Target, a DUF559 domain-containing protein from Microbacterium: MTAELPEPVLNYDVTDNAGRFLACIDLAYPDAKIAIEYMGQHHGKQYARDVERVERLRAAGWIVIQVSSTLLFTTPNELVARVRTALLSRGWKG

Starting binder, a nanobody, numbered sequentially along its chain: QVQLQESGGGLVQAGGSLRLSCAASGSIDSSQSMGWYRQAPGKQREFVAISIDGLKFYAGSVKGRFTISRDNAKNTVYLQMNSLEPEDTAVYYCNVRVNGRNYWGQGTQVTVSA

Here is the predicted structure of the unmutated complex.
């Protein structure tokens, strides 16, 4: 029997050890350091900022799962599976 | 095969609120997505919000103003729309994905007057 995913924290602010702001995460599991990021249409400098933001989060130990509108429309269960796998890898009992 | 029935649309002044409902036929479990899309005149249908397995996602244009919720026991998804703007005027469609197929409701008109 597969349990429903735990409730994530919305709009979670991540800070580094010095208290500096790193990112605001759409859906987060802070104890597990899992970020779920909805990626709208991104072009030019917005894309570069998103890449740098994801790199900062990953360097701080976060698993970052990026979500597009296409993924949500076509294969939303694949997203759920990726989140479940990440949670299990971080100690969630399932 | 899934049938969807939307309700709750209408005419509202800017700054107002509406709550849309969409009831699905048959049993829809939490692992199956339910959501909302909208289409304004002359534009393509665009994503508004989706709920799947406890996760909720919103288009940037509605984040903070709209809230999706669902009642799995009633196979119903809701969209609470607050602080409505004229740009939110559109036909709102309920969507459910079951067994790899997307099902759509008939749509409900939301009109926001200045």
């Amino acid at each position: 029997m597969t349990a429903e995913l735990p409730e994530p924290v919305l709009n979670y602010d991540v800070t580094d050890n010095a208290g500096r702001f790193l990112a605001c995460i759409d859906l987060a599991y802070p104890d597990a350091k899992i970020a779920i990021e909805y990626m709208g249409q991104h072009h030019g400098k917005q894309y570069a900022r998103d890449v740098e933001r994801v790199e900062r989060l990953r360097a701080a130990g976060w698993i970052v799962i990026q979500v597009s509108s296409t993924l949500l429309f076509t294969t939303p269960n694949e997203l759920v599976a990726r989140v479940r796998t990440a949670l299990l890898s971080r100690g969630w009992k399932g | 095969q899934v049938q969807l029935q939307e309700s709750g649309g209408g005419l509202v002044q800017a700054g107002g609120s509406l709550r849309l409902s969409c009831a699905a036929s048959g049993s829809i479990d939490s692992s199956q997505s339910m959501g909302w899309y909208r289409q304004a005149p002359g534009k393509q249908r665009e994503f508004v919000a989706i709920s799947i397995d406890g996760l909720k996602f919103y288009a940037g244009s509605v984040k903070g103003r709209f809230t999706i919720s669902r009642d799995n026991a009633k196979n119903t998804v809701y969209l609470q729309m607050n602080s409505l703007e004229p740009e939110d005027t559109a036909v709102y469609y309920c969507n459910v994905r079951v067994n790899g197929r997307n099902y759509w409701g008939q749509g409900t008109q939301v009109t926001v007057s200045a």

The site combined a helical stretch of the target (Leu72, Phe73, Pro76, Val80), nonpolar strand residues (Leu27, Ile36, Val67) and an acidic N-terminal loop (Glu4, Glu7). The binder met it with all three CDR loops and part of its framework. All structures were computer models, and the effects on binding were predicted from them rather than measured.

## Trial 1

Carrying Ser33→His/Gly54→Arg/Asn95→Glu, the binder was predicted to attach more firmly than the starting design. In CDR2, Gly54 had only grazed the target, whereas Arg54 formed salt bridges with target Glu4 and Glu7. His33 kept serine's contact with target Pro76, and Glu95 found no steady partner. Charge pairing was a plausible source of the gain, although no change was tested alone. This design became the current lead.

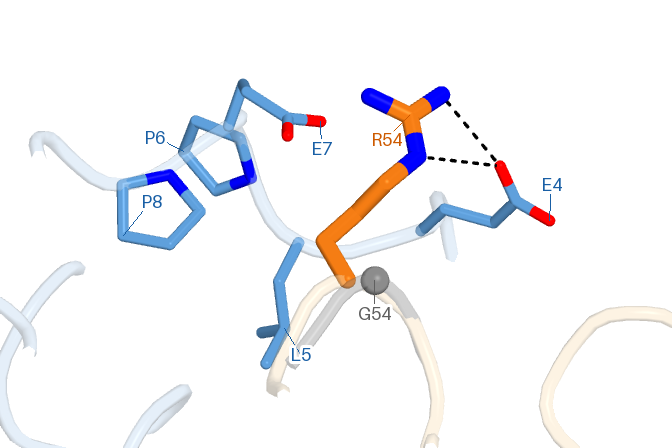
Gly54→Arg beside target Glu4, Pro6 and Glu7, with the old side chain gray, the new one orange and target residues blue. Throughout, dashed lines are the polar contacts of just the one model drawn; the text goes by what most predictions agree on, which may be fewer bonds.

## Trial 2

The computed effect of Arg97→His, in CDR3, was highly favorable for binding. Both side chains lay against target Thr74 and Pro76, but the backbone hydrogen bond moved from Thr74 to Phe73. Binder His33 also gained a hydrogen bond to target Asn77. A compact ring probably suited this spot better than a long, flexible cation. His97 was carried forward.

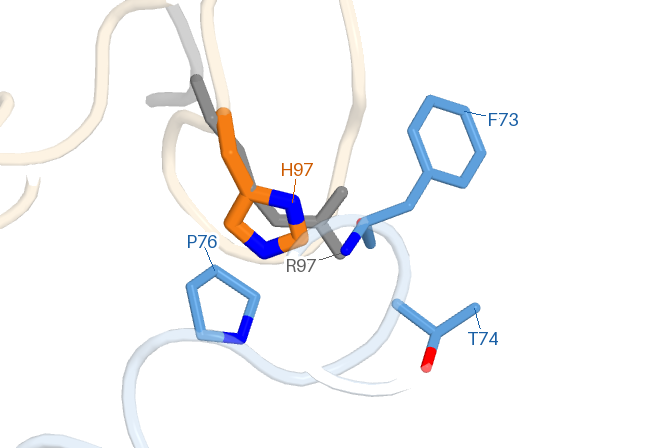
Arg97→His with target Phe73, Thr74 and Pro76.

## Trial 3

The predicted effect of Ser31→Asp/His33→Ser, both in CDR1, was stronger binding. Asp31 brushed target Asn77, where serine had made no steady contact. Ser33 stayed against target Pro76 but lacked histidine's hydrogen bond to Asn77, and binder Asp53 regained contact with target Val80. These small shifts did not clearly explain the gain. Both changes entered the current lead.

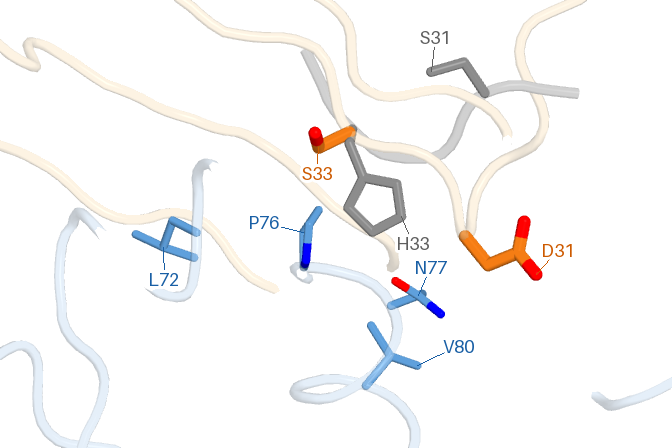
Ser31→Asp/His33→Ser near target Pro76, Asn77 and Val80.

## Trial 4

With Ile50→Pro/Arg54→Tyr, the binder was expected to attach far less firmly, and no reliable pose emerged. Ile50 had rested on target Leu72. Proline could have distorted the binder's backbone, while tyrosine could not replace arginine's salt bridges to target Glu4 and Glu7. Neither change was kept.

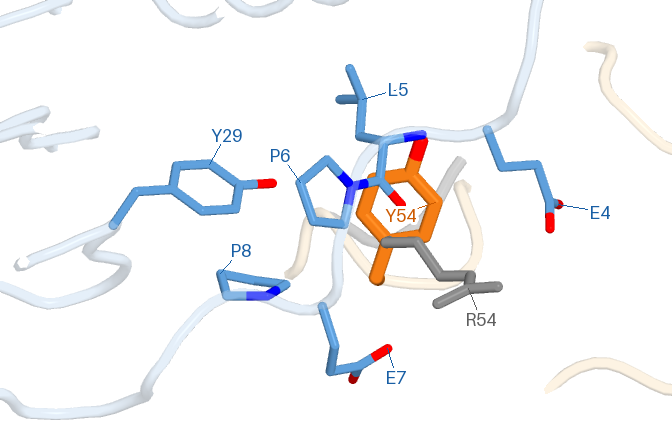
Arg54→Tyr laid onto the earlier pose, near target Glu4 and Glu7.

## Trial 5

Asp53→Tyr/Leu55→Thr/Tyr58→Trp was predicted to be very unfavorable for binding, and its placement was uncertain. Asp53 had hydrogen-bonded to the target's Leu5 backbone, Leu55 had nestled among target Leu5, Leu27, Ile36 and Leu79, and Tyr58 had been peripheral. Crowding at 53 or lost nonpolar surface at 55 could have been responsible. The current lead stood.

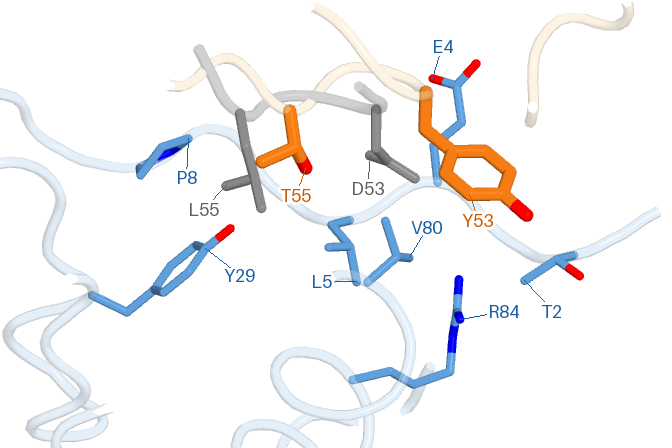
Asp53→Tyr/Leu55→Thr near target Glu4, Leu5 and Val80.

## Trial 6

The expected effect of His97→Tyr was much weaker binding. In the current lead, histidine hydrogen-bonded to the target backbone at both Phe73 and Thr74. Tyrosine kept the Thr74 bond and the packing but lost the Phe73 bond, and binder Phe47, Asp53 and Glu95 lost contacts. The larger ring may have nudged the binder out of position, so His97 stayed.

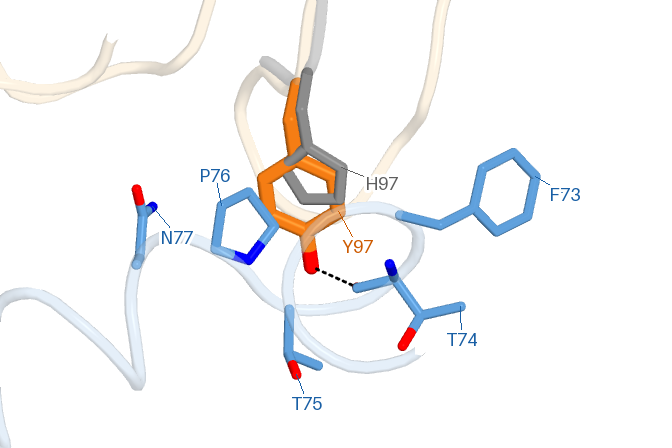
His97→Tyr with target Phe73, Thr74 and Pro76.

## Trial 7

Carrying Ser30→Ala/Phe57→Arg/Glu95→Tyr, the binder was predicted to hold far less firmly, with no dependable pose. Phe57 had filled a hydrophobic patch of target Leu27, Ile36, Tyr38, Val67, Leu72 and Leu79, an unlikely home for a charge. Alanine also removed Ser30's hydrogen bond to target Glu4, and tyrosine added bulk where Glu95 now touched target Phe73. All three were dropped.

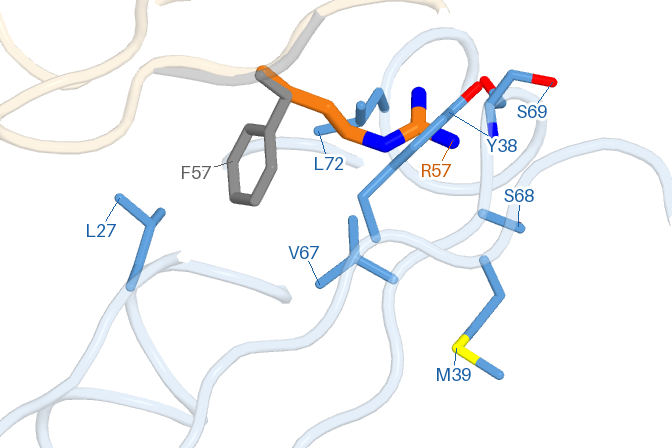
Phe57→Arg laid onto the earlier pose, near target Leu27, Val67 and Leu72.

## Trial 8

The computed effect of Ser30→Tyr was strongly unfavorable, and the binder could not be placed with confidence. Serine's hydroxyl had bonded to target Glu4. Tyrosine holds its hydroxyl much farther out on a bulky ring, which probably did not fit there. Ser30 was retained.

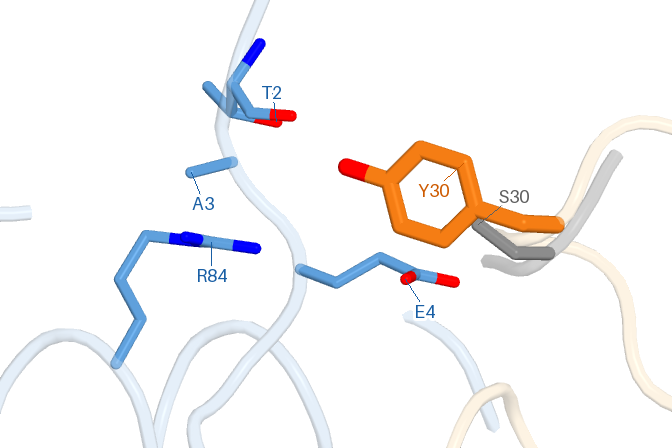
Ser30→Tyr laid onto the earlier pose, near target Thr2, Glu4 and Arg84.

## Trial 9

Arg54→Gly/Phe57→Trp/Asn102→Tyr was predicted to weaken binding greatly, and gave no trustworthy pose. Glycine removed the salt bridges, tryptophan enlarged the ring in the hydrophobic patch, and tyrosine replaced a CDR3 amide that had bonded to the target's Phe73 backbone. The starting design had docked with Gly54, so that change alone seemed an insufficient explanation. The current lead was unchanged.

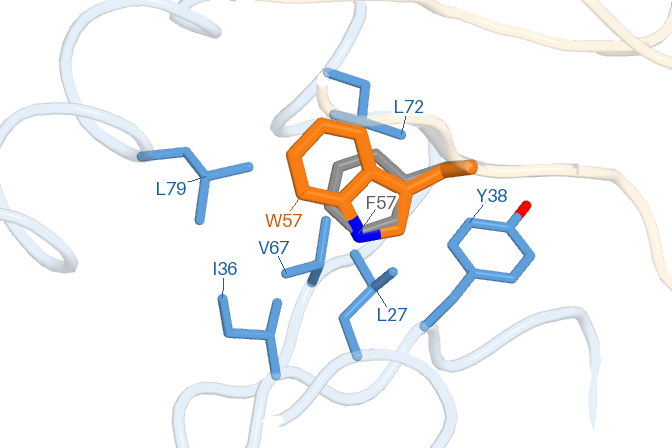
Phe57→Trp laid onto the earlier pose, among target Leu27, Ile36 and Leu72.

## Trial 10

With Ser33→Asn/Arg54→Asn/Glu95→Lys, the binder was expected to attach much less firmly. New hydrogen bonds linked Asn33 to target Asn77, Asn54 to target Glu4 and Leu5, and Lys95 to the target's Leu72 backbone. However, the salt bridges from position 54 disappeared, as did the binder's packing against target Val80. The added bonds apparently could not compensate, and the variant was set aside.

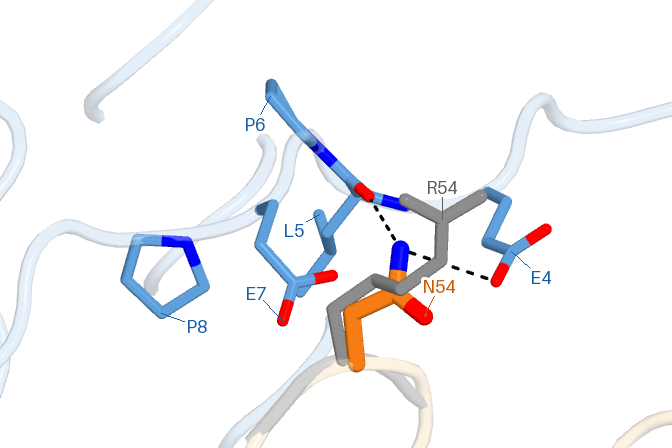
Arg54→Asn with target Glu4, Leu5 and Glu7.

## Trial 11

Asp53→Glu/Arg54→Glu was computed to be very unfavorable for binding. The binder took a different pose, in which both glutamates left the target's N-terminal loop and paired with target Lys45. Repulsion from that loop's Glu4 and Glu7 was a reasonable explanation. Neither change was adopted.

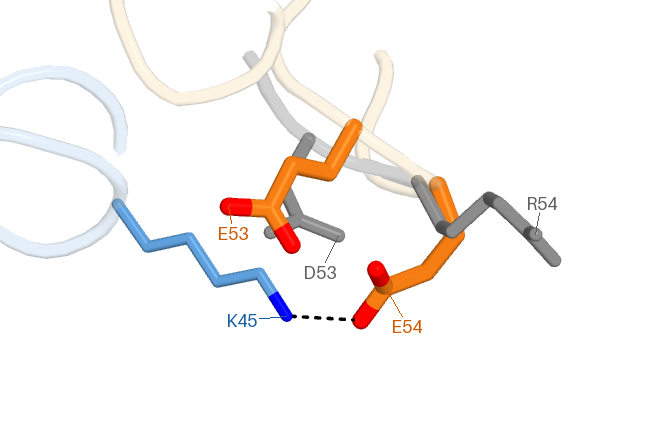
Asp53→Glu/Arg54→Glu near target Lys45, with the old binder laid onto the new pose.

## Trial 12

The modelled effect of Phe57→Tyr was far weaker binding, with no convincing pose. The only addition was a hydroxyl, on a ring that had been surrounded by largely nonpolar target side chains. The patch probably offered it neither room nor a hydrogen-bonding partner. Phe57 stayed.

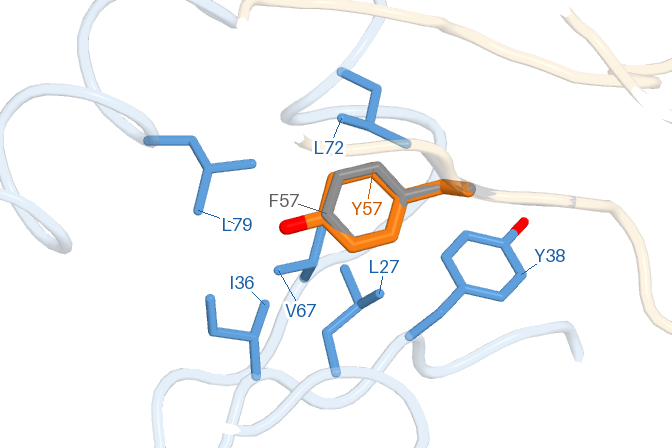
Phe57→Tyr laid onto the earlier pose, among target Leu27, Ile36 and Val67.

## Trial 13

Carrying Ile50→Leu, the binder was predicted to attach far less firmly. Leucine still touched target Leu72, but binder Phe47 lost target Ser69 and binder Asp53 lost target Val80. The contacts hardly accounted for so large a drop. Isoleucine's branch close to the backbone may have helped shape CDR2, and it was kept.

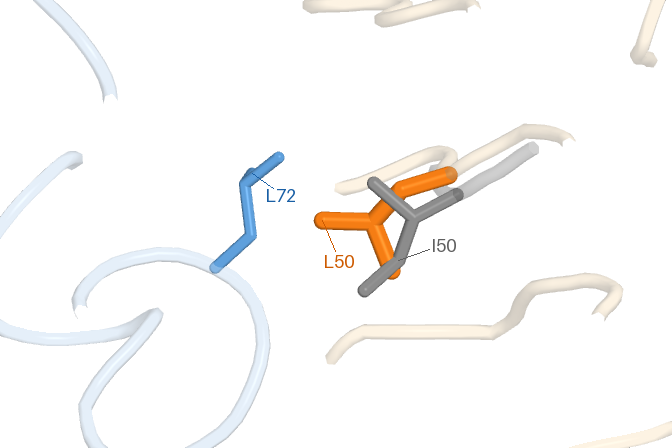
Ile50→Leu against target Leu72.

## Trial 14

The predicted effect of Asp53→Glu/Leu55→Phe/Glu95→Ser was strongly unfavorable. Glu53 lost aspartate's bond to the target's Leu5 backbone while remaining near the like-charged Glu4. Phe55 reached target Pro8 and Val83 but left Leu79, and Ser95 no longer touched target Phe73. The larger CDR2 residues may have fitted less well. The current lead stood.

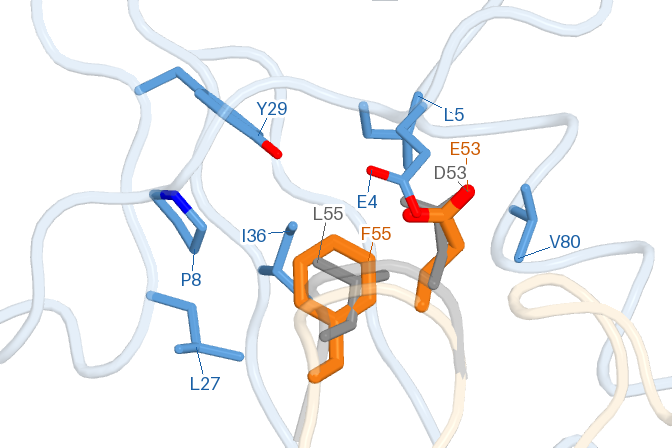
Asp53→Glu/Leu55→Phe near target Glu4, Leu5, Pro8 and Ile36.

## Trial 15

Asp31→Ser/Asp53→Glu/Phe57→Leu was computed to make binding weaker. Ser31 bonded through its backbone to target Asn77, and Glu53 formed a salt bridge with target Arg84. Leu57, however, reached only Leu27 and Leu72 of the target's hydrophobic patch. Underfilling the patch may have outweighed the polar gains, and none of the changes was kept.

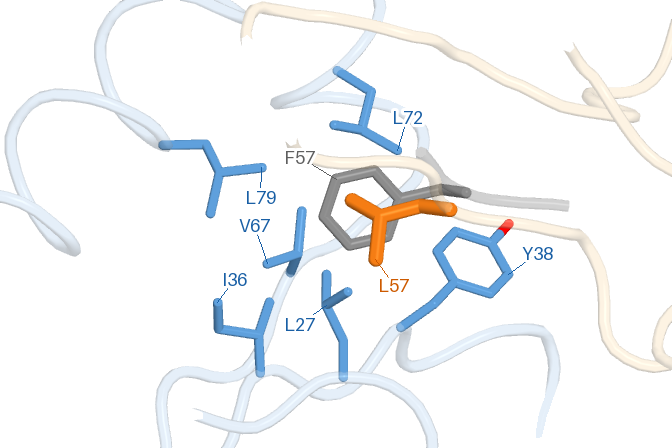
Phe57→Leu among target Leu27, Ile36, Val67 and Leu72.

## Trial 16

With Ser33→Met/Tyr58→Trp, the binder was expected to hold less firmly. Met33 touched target Pro76 as serine had, and Trp58 only skimmed the surface. Meanwhile, binder Tyr37, Phe47 and Leu55 lost contact with target Phe73, Ser69 and Ile36, respectively. The extra bulk seemed to loosen neighboring packing, and the variant was dropped.

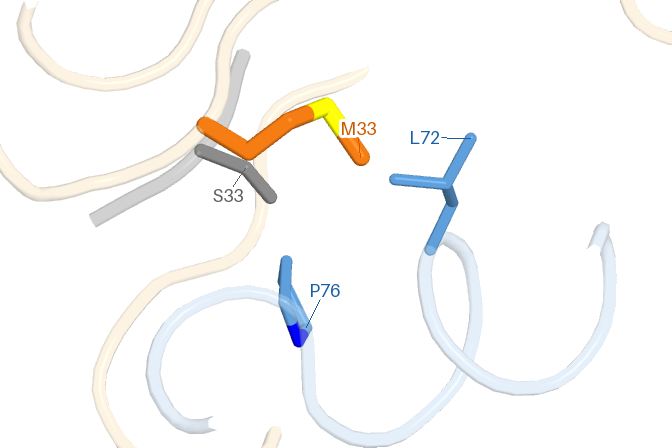
Ser33→Met beside target Leu72 and Pro76.

## Trial 17

Ser30→Thr/Phe57→Tyr/Asn102→Arg was computed to be highly unfavorable, leaving the pose unresolved. Ser30 and Asn102 had bonded to target Glu4 and Phe73, respectively. Since Tyr57 alone had produced a similar result, little could be inferred about the other two changes. The current lead remained.

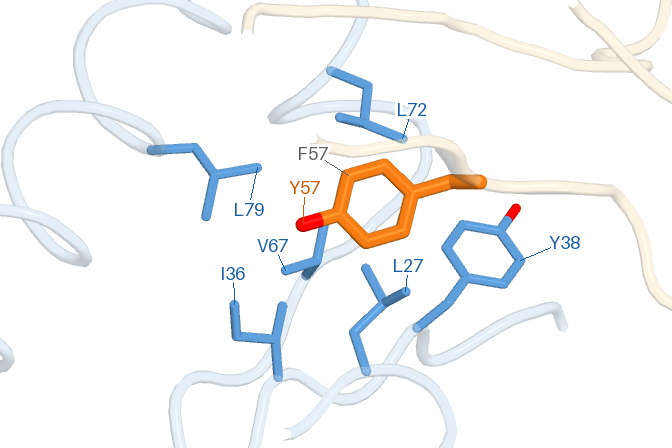
Phe57→Tyr laid onto the earlier pose, near target Tyr38, Leu72 and Leu79.

## Trial 18

The predicted effect of Ile50→Thr/Glu95→Leu was that binding became neither stronger nor weaker. Thr50 still met target Leu72 and Leu95 still met target Phe73, although binder Asp53 and His97 lost some packing. Threonine branches like isoleucine, which could explain why it was tolerated, though the two changes might have offset each other. The current lead was retained.

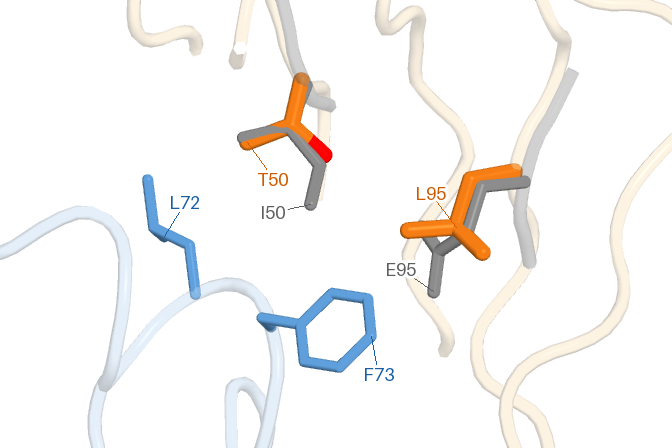
Ile50→Thr/Glu95→Leu with target Leu72 and Phe73.

## Trial 19

Carrying Asp53→Glu/Arg54→Gly/His97→Tyr, the binder was predicted to attach much less firmly. Glu53 paired with target Arg84, but Gly54 made no steady contact, and Tyr97 kept only its packing on target Pro76. Tyr97 had been damaging by itself, and losing arginine's salt bridges probably did not help. The variant was not adopted.

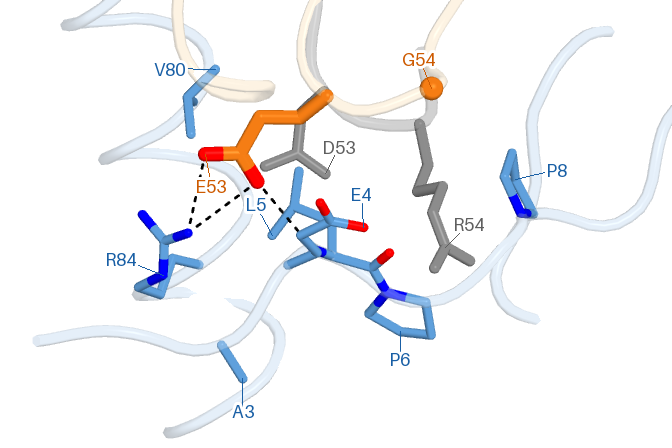
Asp53→Glu/Arg54→Gly near target Glu4, Leu5, Val80 and Arg84.

## The final design

The best design overall came from trial 3 and differed from the start by Ser31→Asp/Gly54→Arg/Asn95→Glu/Arg97→His. It was predicted to bind far better, with a confidently modelled interface.

Final sequence: QVQLQESGGGLVQAGGSLRLSCAASGSIDSDQSMGWYRQAPGKQREFVAISIDRLKFYAGSVKGRFTISRDNAKNTVYLQMNSLEPEDTAVYYCEVHVNGRNYWGQGTQVTVSA

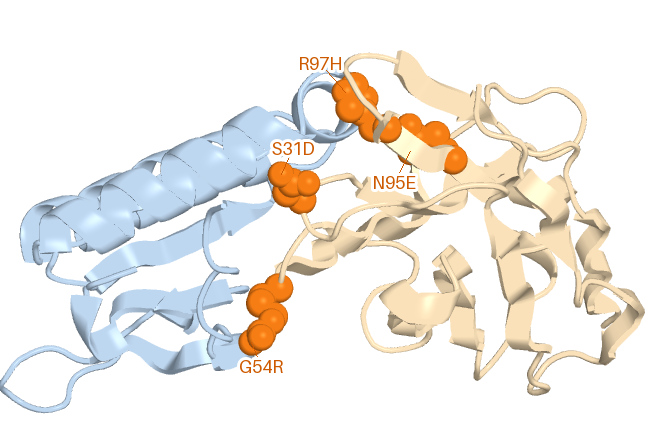
The whole final complex, with the target pale blue, the binder pale orange and side chains that differ from the start as orange spheres.

The predictions favored a nonpolar center, with binder Phe57 and Leu55 filling the patch around target Leu27, Ile36 and Leu79. Against target Leu72, they favored a residue branched near the backbone at position 50. Binder Tyr37, Asn102 and Trp104 covered target Phe73, and histidine at 97, bonding to the neighboring target backbone, gave the clearest single gain.

At the target's acidic loop, the predictions favored a small hydrogen-bonding serine at binder position 30, aspartate at 53 and a positive charge at 54, although the last two were never tested alone. They disfavored tyrosine at 30, 57 or 97, leucine at 50, and a pair of glutamates at 53 and 54. Extra polar contacts did not rescue predicted binding in variants that gave up the central packing or the salt bridges to target Glu4 and Glu7.